The binder, a nanobody, covers a patch on the Pseudomonas crystal protein ET79 where two strands, a short helical turn and a proline-bearing loop bring hydrophobic, polar and charged side chains together. None of these binders has been made or assayed, so all structures and outcomes are predictions.

Target: MAARSVDVYFENYLNYSLSLKQDSLKLDHGIWDIYPPQKIVQADSGTPGKGHWKTESDGFATGTEGSCTYAFYDAAADQICYVNVHWDDPYAGSNEYDITTDSVNAKVSYSGGDGDNASVTFKIEPR

Starting binder: QVQLQESGGGLVQPGGSLRLSCTASESLSRLYSVGWYRQISGKERELVARIYGGGDSTDYSDSVKGRFTITRDNTKNTVYLQMNSLKRGDTAVYYCNAQTLKRRTFQDIWGQGTQVTVSS

The two are predicted to dock like this:
């Protein structure tokens, strides 16, 4: 077990699929154990589309930190929108997580993510 | 350092089938993608099919859609290319490719290549 790891779970409650922006993948610290999926499918009858990825520390006295961006076409707004995800499980200090979107029709949140080997769940939902 | 070992090339008649295998030296989930490129004599290497490490997403070139299928077996760290309805135009050296991402830069790892010849 790595000294630091983050399992990222993503729940997509929108009626739109999310597509990974491949040039957005970034890992400031650590290594990829499971890469983010290319697509997180739309919700189906209240069951969210799900994604999962994982990063971990690479070596001593280091953590893991990364980010990625998903895109979706918001047909109601006729607009391509983005959701940005950031996770940070540092060697020293508290874990930090951030999720943002430029969609006015969606809201984002996260839960969990405590500990050296953390599990965090990010969500995107209709506003 | 990931290594790729290919097998399965050979001589086959038009309309026939062949399965290529590519075994990675580490877990497929630690690879951004694994796939197959081919080089037809006198042409640039081109994507044939790719499967991504996260989830089961795949890409196919238009010329092979419906005829070729890429799959993986995570327990064997192996990716397969099932090639059906082979045509003379599929004759090429087929290379296994894997990509990893270090910070923001994709890194390519290549297999040695295996010849597929479609001829009567």
């Amino acid at each position: 077990m790595a000294a630091r790891s983050v399992d990222v779970y993503f729940e997509n409650y929108l009626n739109y699929s999310l597509s990974l922006k491949q040039d957005s993948l970034k890992l400031d610290h650590g290594i990829w154990d499971i890469y983010p999926p290319q697509k997180i499918v739309q919700a189906d009858s209240g069951t969210p589309g799900k994604g999962h990825w994982k990063t971990e520390s690479d070596g001593f006295a280091t953590g893991t930190e990364g980010s990625c961006t998903y895109a979706f076409y918001d047909a109601a707004a006729d607009q391509i929108c983005y959701v940005n995800v950031h996770w940070d499980d540092p060697y020293a200090g508290s874990n930090e997580y951030d999720i943002t979107t430029d969609s006015v029709n969606a809201k984002v949140s996260y839960s969990g993510g405590d500990g050296d080997n953390a599990s965090v769940t990010f969500k995107i939902e209709p506003r | 350092q990931v290594q790729l070992q290919e097998s399965g090339g050979g001589l086959v008649q038009p309309g026939g089938s062949l399965r290529l295998s590519c075994t990675a030296s580490e877990s497929l989930s630690r690879l951004y993608s694994v796939g197959w490129y081919r080089q037809i004599s006198g042409k640039e290497r081109e994507l044939v099919a790719r499967i991504y490490g996260g989830g089961d997403s795949t890409d196919y070139s238009d010329s092979v859609k419906g005829r070729f299928t890429i799959t993986r077996d995570n327990t064997k760290n192996t990716v397969y290319l099932q090639m059906n309805s082979l045509k003379r135009g599929d004759t090429a050296v087929y290379y296994c490719n894997a990509q990893t991402l270090k910070r923001r830069t994709f890194q390519d790892i290549w297999g040695q290549g295996t010849q597929v010849t479609v001829s009567s």

Numbering is sequential along each chain, not by an antibody scheme. In the starting binder's CDR1, Ser29 hydrogen-bonds to the backbone of target Asp33, Arg30 forms salt bridges with target Asp33 and Glu56, and Tyr32 lies against target Gln22, Leu25 and Tyr35. In CDR2, Tyr52 and Ser57 meet target Gln38. In CDR3, Leu101 rests on target Leu25, Trp32 and Tyr35.

## Design 1

Computed for Y32V/Y52W: much weaker binding to the target, with no reliable placement of the binder. Valine cannot reproduce the hydrogen bonds from Tyr32 to target Gln22 and Gln38, and tryptophan adds bulk beside Gln38. Either could be responsible.

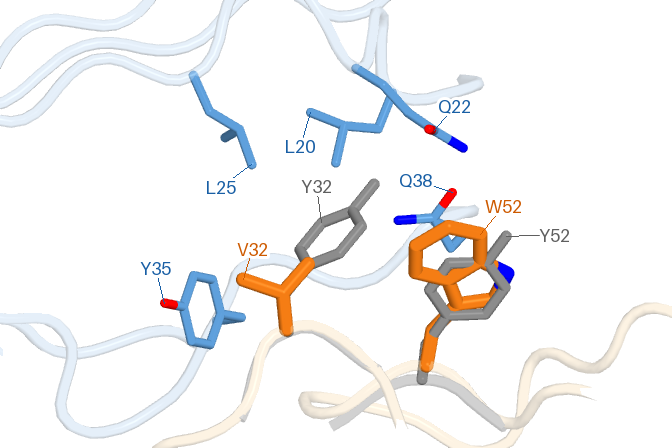
Y32V/Y52W laid onto the earlier pose near target Gln22, Leu25, Tyr35 and Gln38, with old side chains gray, new ones orange and target residues blue. Throughout, dashed lines are the polar contacts of just the one model drawn; a bond that most other predictions lack is treated as absent in the text.

## Design 2

With G54S/S57I/F106V, the binder appears in the model to bind far less tightly, and its position becomes uncertain. Gly54 skims the target loop from Tyr35 to Gln38, Ser57 meets Gln38, and CDR3's Phe106 grazes target Gln22. Larger CDR2 side chains may crowd that loop.

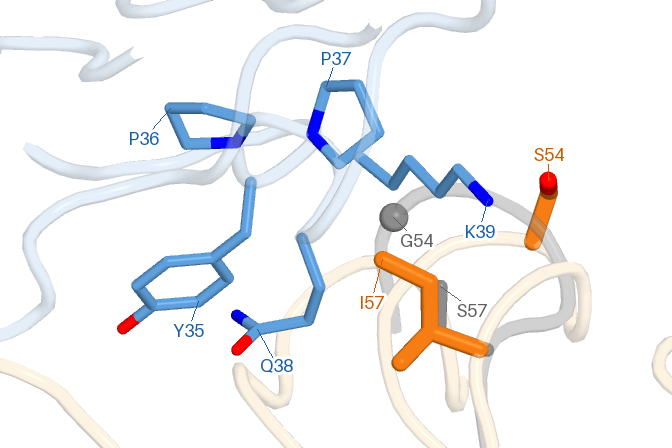
G54S and S57I laid onto the earlier pose near target Tyr35, Pro36, Pro37 and Gln38.

## Design 3

After Y32N/Y52F/F106L, the binder is predicted to hold on much more loosely than the running best does. No dependable complex emerges. Asparagine can hydrogen-bond, but probably lacks the reach and flat face that Tyr32 offers target Leu25 and Tyr35.

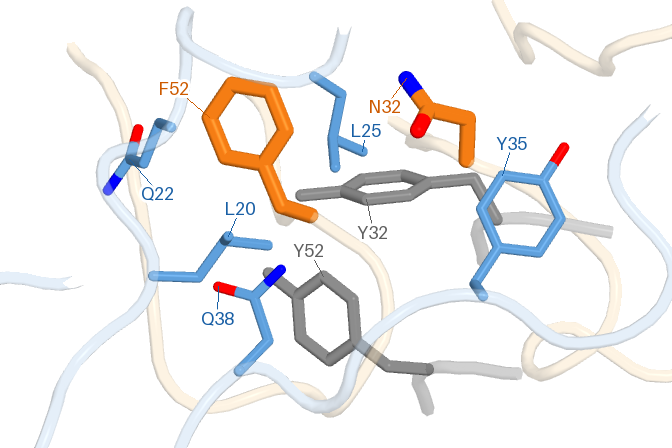
Y32N and Y52F with target Gln22, Leu25, Tyr35 and Gln38.

## Design 4

The binder is altered by T100V/L101F. Its predicted grip is thereby tightened, and this becomes the running best. Val100, like threonine, only brushes target Tyr35. Phe101 keeps leucine's contacts, including a backbone hydrogen bond to Tyr35, and reaches target Lys26. Binder Phe106 now meets target Leu25, while binder Arg104 stops resting on Lys26. Fuller hydrophobic coverage may explain the gain, though neither substitution is isolated.

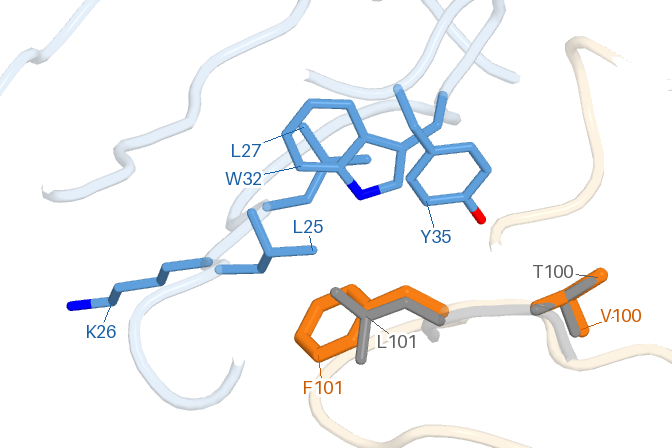
T100V/L101F with target Leu25, Lys26, Trp32 and Tyr35.

## Design 5

Y52F leaves the modelled hold, versus the running best, about as it was, and is not kept. The ring still lies against target Gln38, so the hydroxyl seems dispensable. Elsewhere, binder Ser29 picks up contact with target Ile34, and Phe101 loses target Lys26.

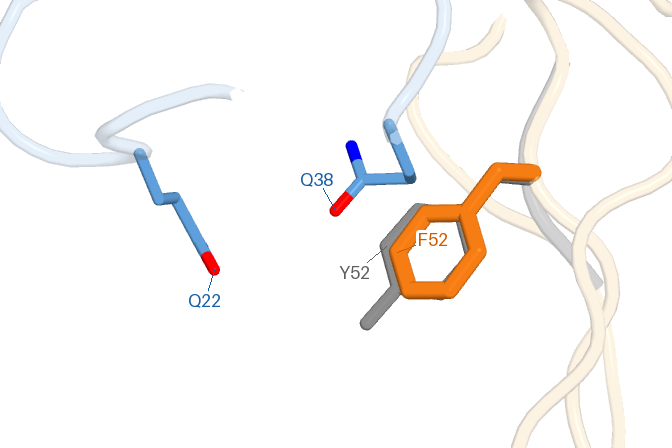
Y52F with target Gln22 and Gln38.

## Design 6

Computed for Y52L: weaker binding. Leucine still touches target Gln38, so the contacts alone do not explain the loss. A flat ring may suit the planar glutamine amide better than a branched chain does.

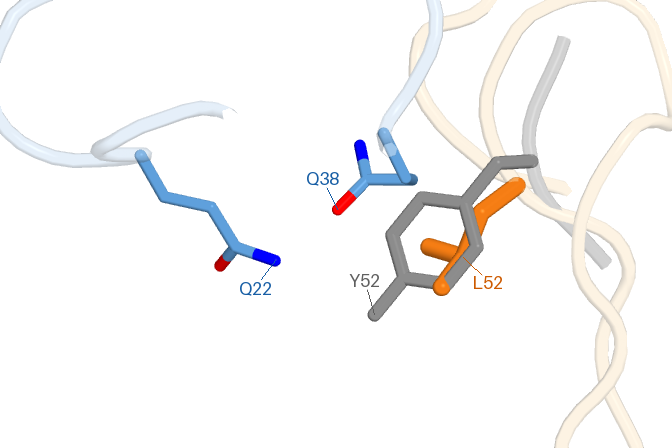
Y52L with target Gln22 and Gln38.

## Design 7

With R103W, the binder is expected to bind about as tightly. Neither side chain at this CDR3 position makes lasting contact with the target, which probably leaves the added hydrophobic surface unused. Arginine stays.

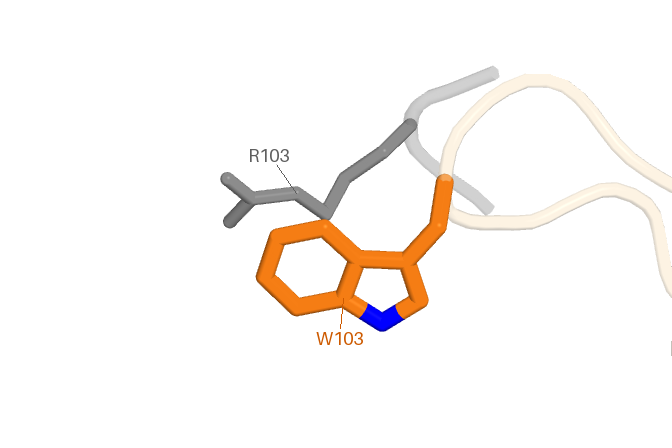
R103W, with no target residue close enough to be drawn.

## Design 8

After R30G/Y32E/S57A, the binder is predicted to hold on far more loosely than the running best does, without a trustworthy pose. Glycine gives up the salt bridges to target Asp33 and Glu56, and glutamate puts charge where a ring covered target Leu25. Both plausibly cost more than the small change beside target Gln38.

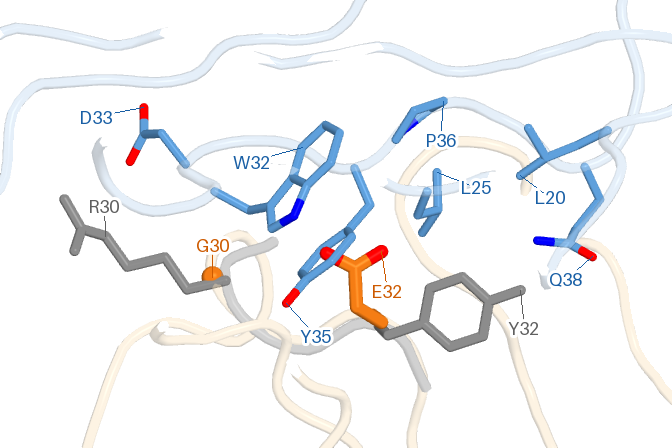
R30G and Y32E laid onto the earlier pose near target Leu25, Asp33, Tyr35 and Gln38.

## Design 9

The binder is altered by L31E/Y32I/F101L. Its computed grip is thereby greatly loosened, and its placement is unresolved. Glutamate replaces a leucine that grazed target Tyr35, and isoleucine lacks Tyr32's ring and hydroxyl. Leu101 was accommodated in the starting binder, so suspicion falls on CDR1.

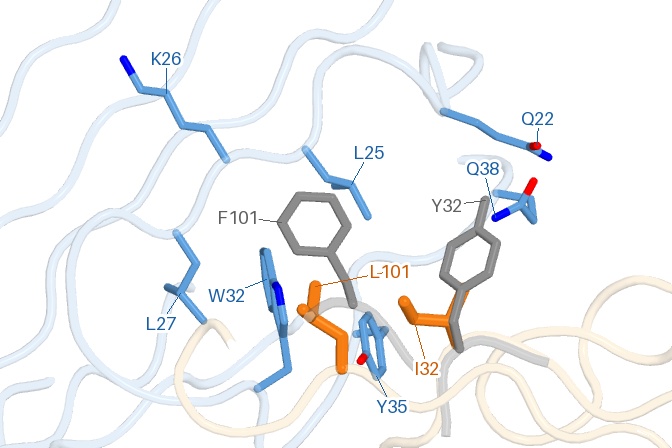
Y32I and F101L laid onto the earlier pose near target Gln22, Leu25, Trp32 and Tyr35.

## Design 10

G54F/D56S/F101L leaves the predicted hold, versus the running best, much looser, with no credible binding position. Binder Asp56 had no stable target contact, and Leu101 is the starting residue. The likeliest cause is the ring replacing Gly54, close to target Tyr35, Pro36 and Pro37.

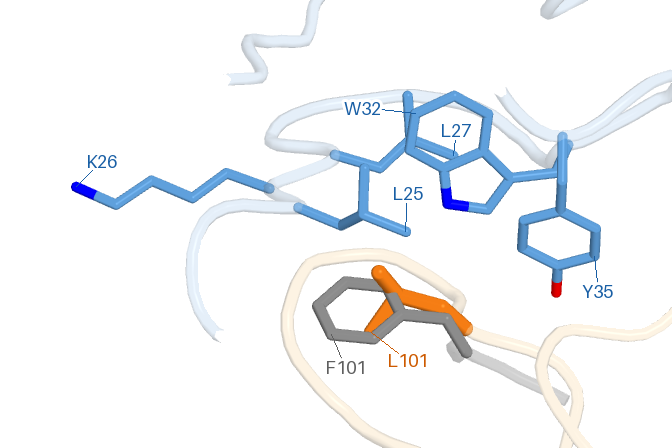
F101L with target Leu25, Lys26, Trp32 and Tyr35.

## Design 11

Computed for Y32K/F101S: far weaker binding and no settled complex. Both original rings lie on target Leu25 and Tyr35. A charged lysine and a small polar serine would cover this hydrophobic surface poorly.

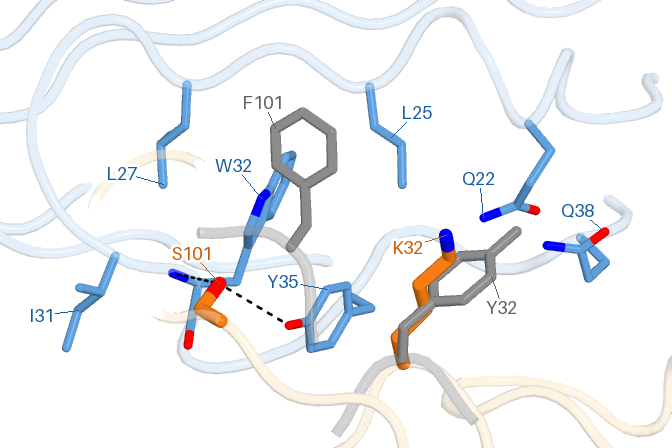
Y32K/F101S with target Gln22, Leu25, Trp32 and Tyr35.

## Design 12

With S29K/G54S/F106D, the modelled binder appears to bind much less tightly and cannot be placed reliably. Lysine may disrupt Ser29's hydrogen bond to the target Asp33 backbone, serine again fills out position 54, and aspartate brings charge to target Leu25. Their effects cannot be separated.

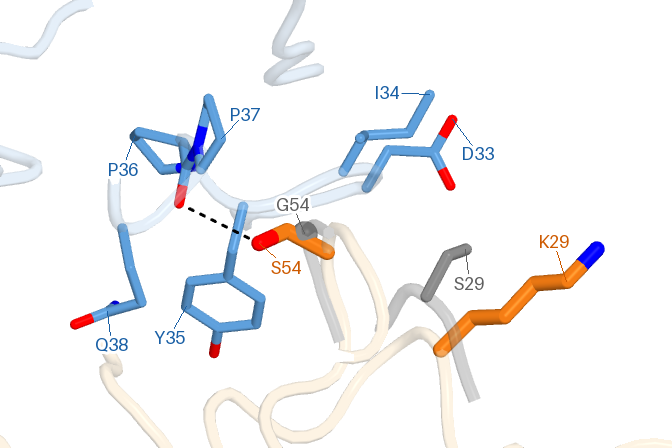
S29K and G54S with target Asp33, Ile34, Tyr35 and Pro36.

## Design 13

After Y52F/F101L/F106W, the binder is predicted to hold on more tightly than the running best does, and replaces it. Phe52 stays against target Gln38. Leu101 gives up target Lys26 and Tyr35 side-chain packing but keeps Leu25, Trp32 and the backbone hydrogen bond. Trp106 spans target Leu25 and Gln22, and binder Arg103 gains a hydrogen bond to the target Asp28 backbone. Y52F alone was neutral, which points to the CDR3 pair, perhaps through the broader indole ring.

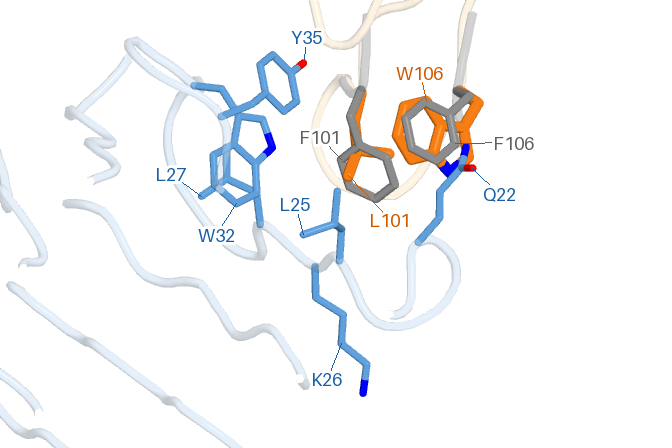
F101L and F106W with target Gln22, Leu25, Trp32 and Tyr35.

## Design 14

The binder is altered by S57G. Its predicted grip is thereby tightened, giving a new running best. Position 57 loses contact with target Gln38, while binder Ser29 gains a backbone-to-backbone hydrogen bond with target Tyr35. Removing the side chain may let the binder settle slightly differently, to the benefit of CDR1.

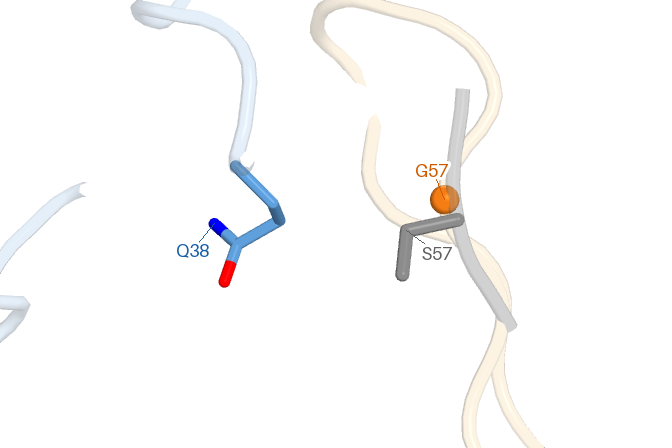
S57G with target Gln38.

## Design 15

R30D/V100K/W106N leaves the computed hold, versus the running best, much looser. Asp30 loses the salt bridges and probably repels target Asp33 and Glu56. Lys100 merely brushes target Tyr35, as valine did, and Asn106 lets go of target Gln22 and Leu25. The binder shifts: Ser29 loses its contacts, and new ones from Asp56 to target Pro37 and Gln38 do not compensate.

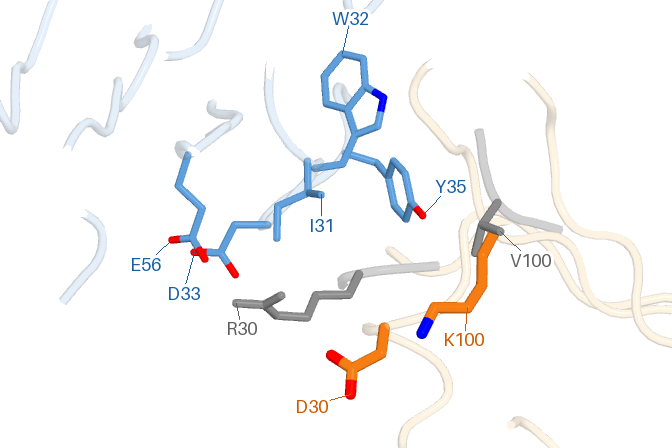
R30D and V100K with target Trp32, Asp33, Tyr35 and Glu56.

## Design 16

Computed for Y32F/L101I: weaker binding. Phe32 preserves the ring contacts but cannot hydrogen-bond to target Gln22 and Gln38. Ile101, branched nearer the backbone, touches target Tyr35 instead of Trp32, and binder Trp106 loses target Leu25. Either substitution may contribute.

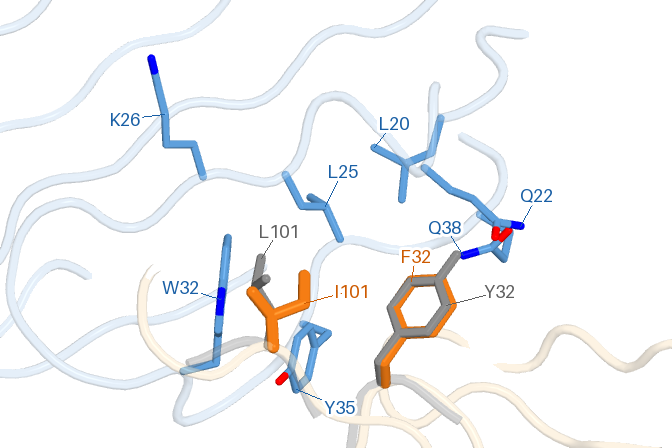
Y32F/L101I with target Gln22, Leu25, Trp32, Tyr35 and Gln38.

## What this target wants

The best binder overall is design 14, carrying Y52F/S57G/T100V/F106W. It is predicted to bind far more tightly than the starting binder, with a confidently modelled interface.

Final binder: QVQLQESGGGLVQPGGSLRLSCTASESLSRLYSVGWYRQISGKERELVARIFGGGDGTDYSDSVKGRFTITRDNTKNTVYLQMNSLKRGDTAVYYCNAQVLKRRTWQDIWGQGTQVTVSS

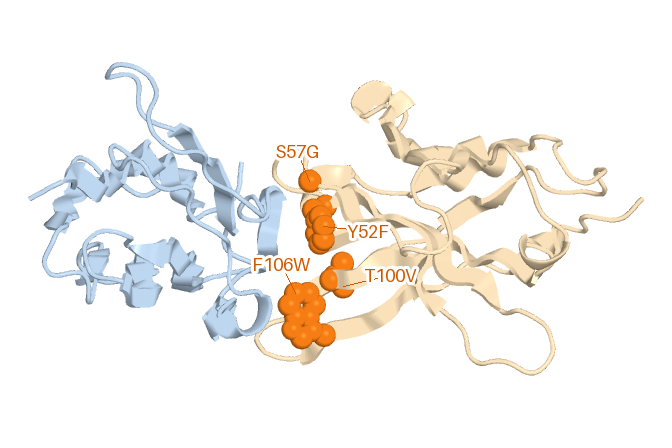
The final complex, with the target pale blue, the binder pale orange and side chains that differ from the start as orange spheres.

The predictions favor hydrophobic cover over target Leu25, Trp32 and Tyr35, edged with polar contacts. At binder position 32 they favor tyrosine, whose ring covers this surface while its hydroxyl reaches target Gln22 and Gln38. Every design replacing it fares worse, although each carries other substitutions. Position 101 accepts leucine or phenylalanine, and position 106 suits a large aromatic residue, with tryptophan in the best design.

Around this center, the predictions favor Arg30 facing target Asp33 and Glu56, Ser29 against the target backbone, and arginines at 103 and 104, which in the final model engage target Asp28. Beside the target loop ending at Gln38, they favor phenylalanine or tyrosine at 52 and glycine at 54 and 57, though only the glycine at 57 is supported by a lone substitution.

They disfavor leucine at 52 and, on evidence from combined substitutions, an acid at 30, a side chain at 54, and charged or small polar residues at 32, 101 or 106.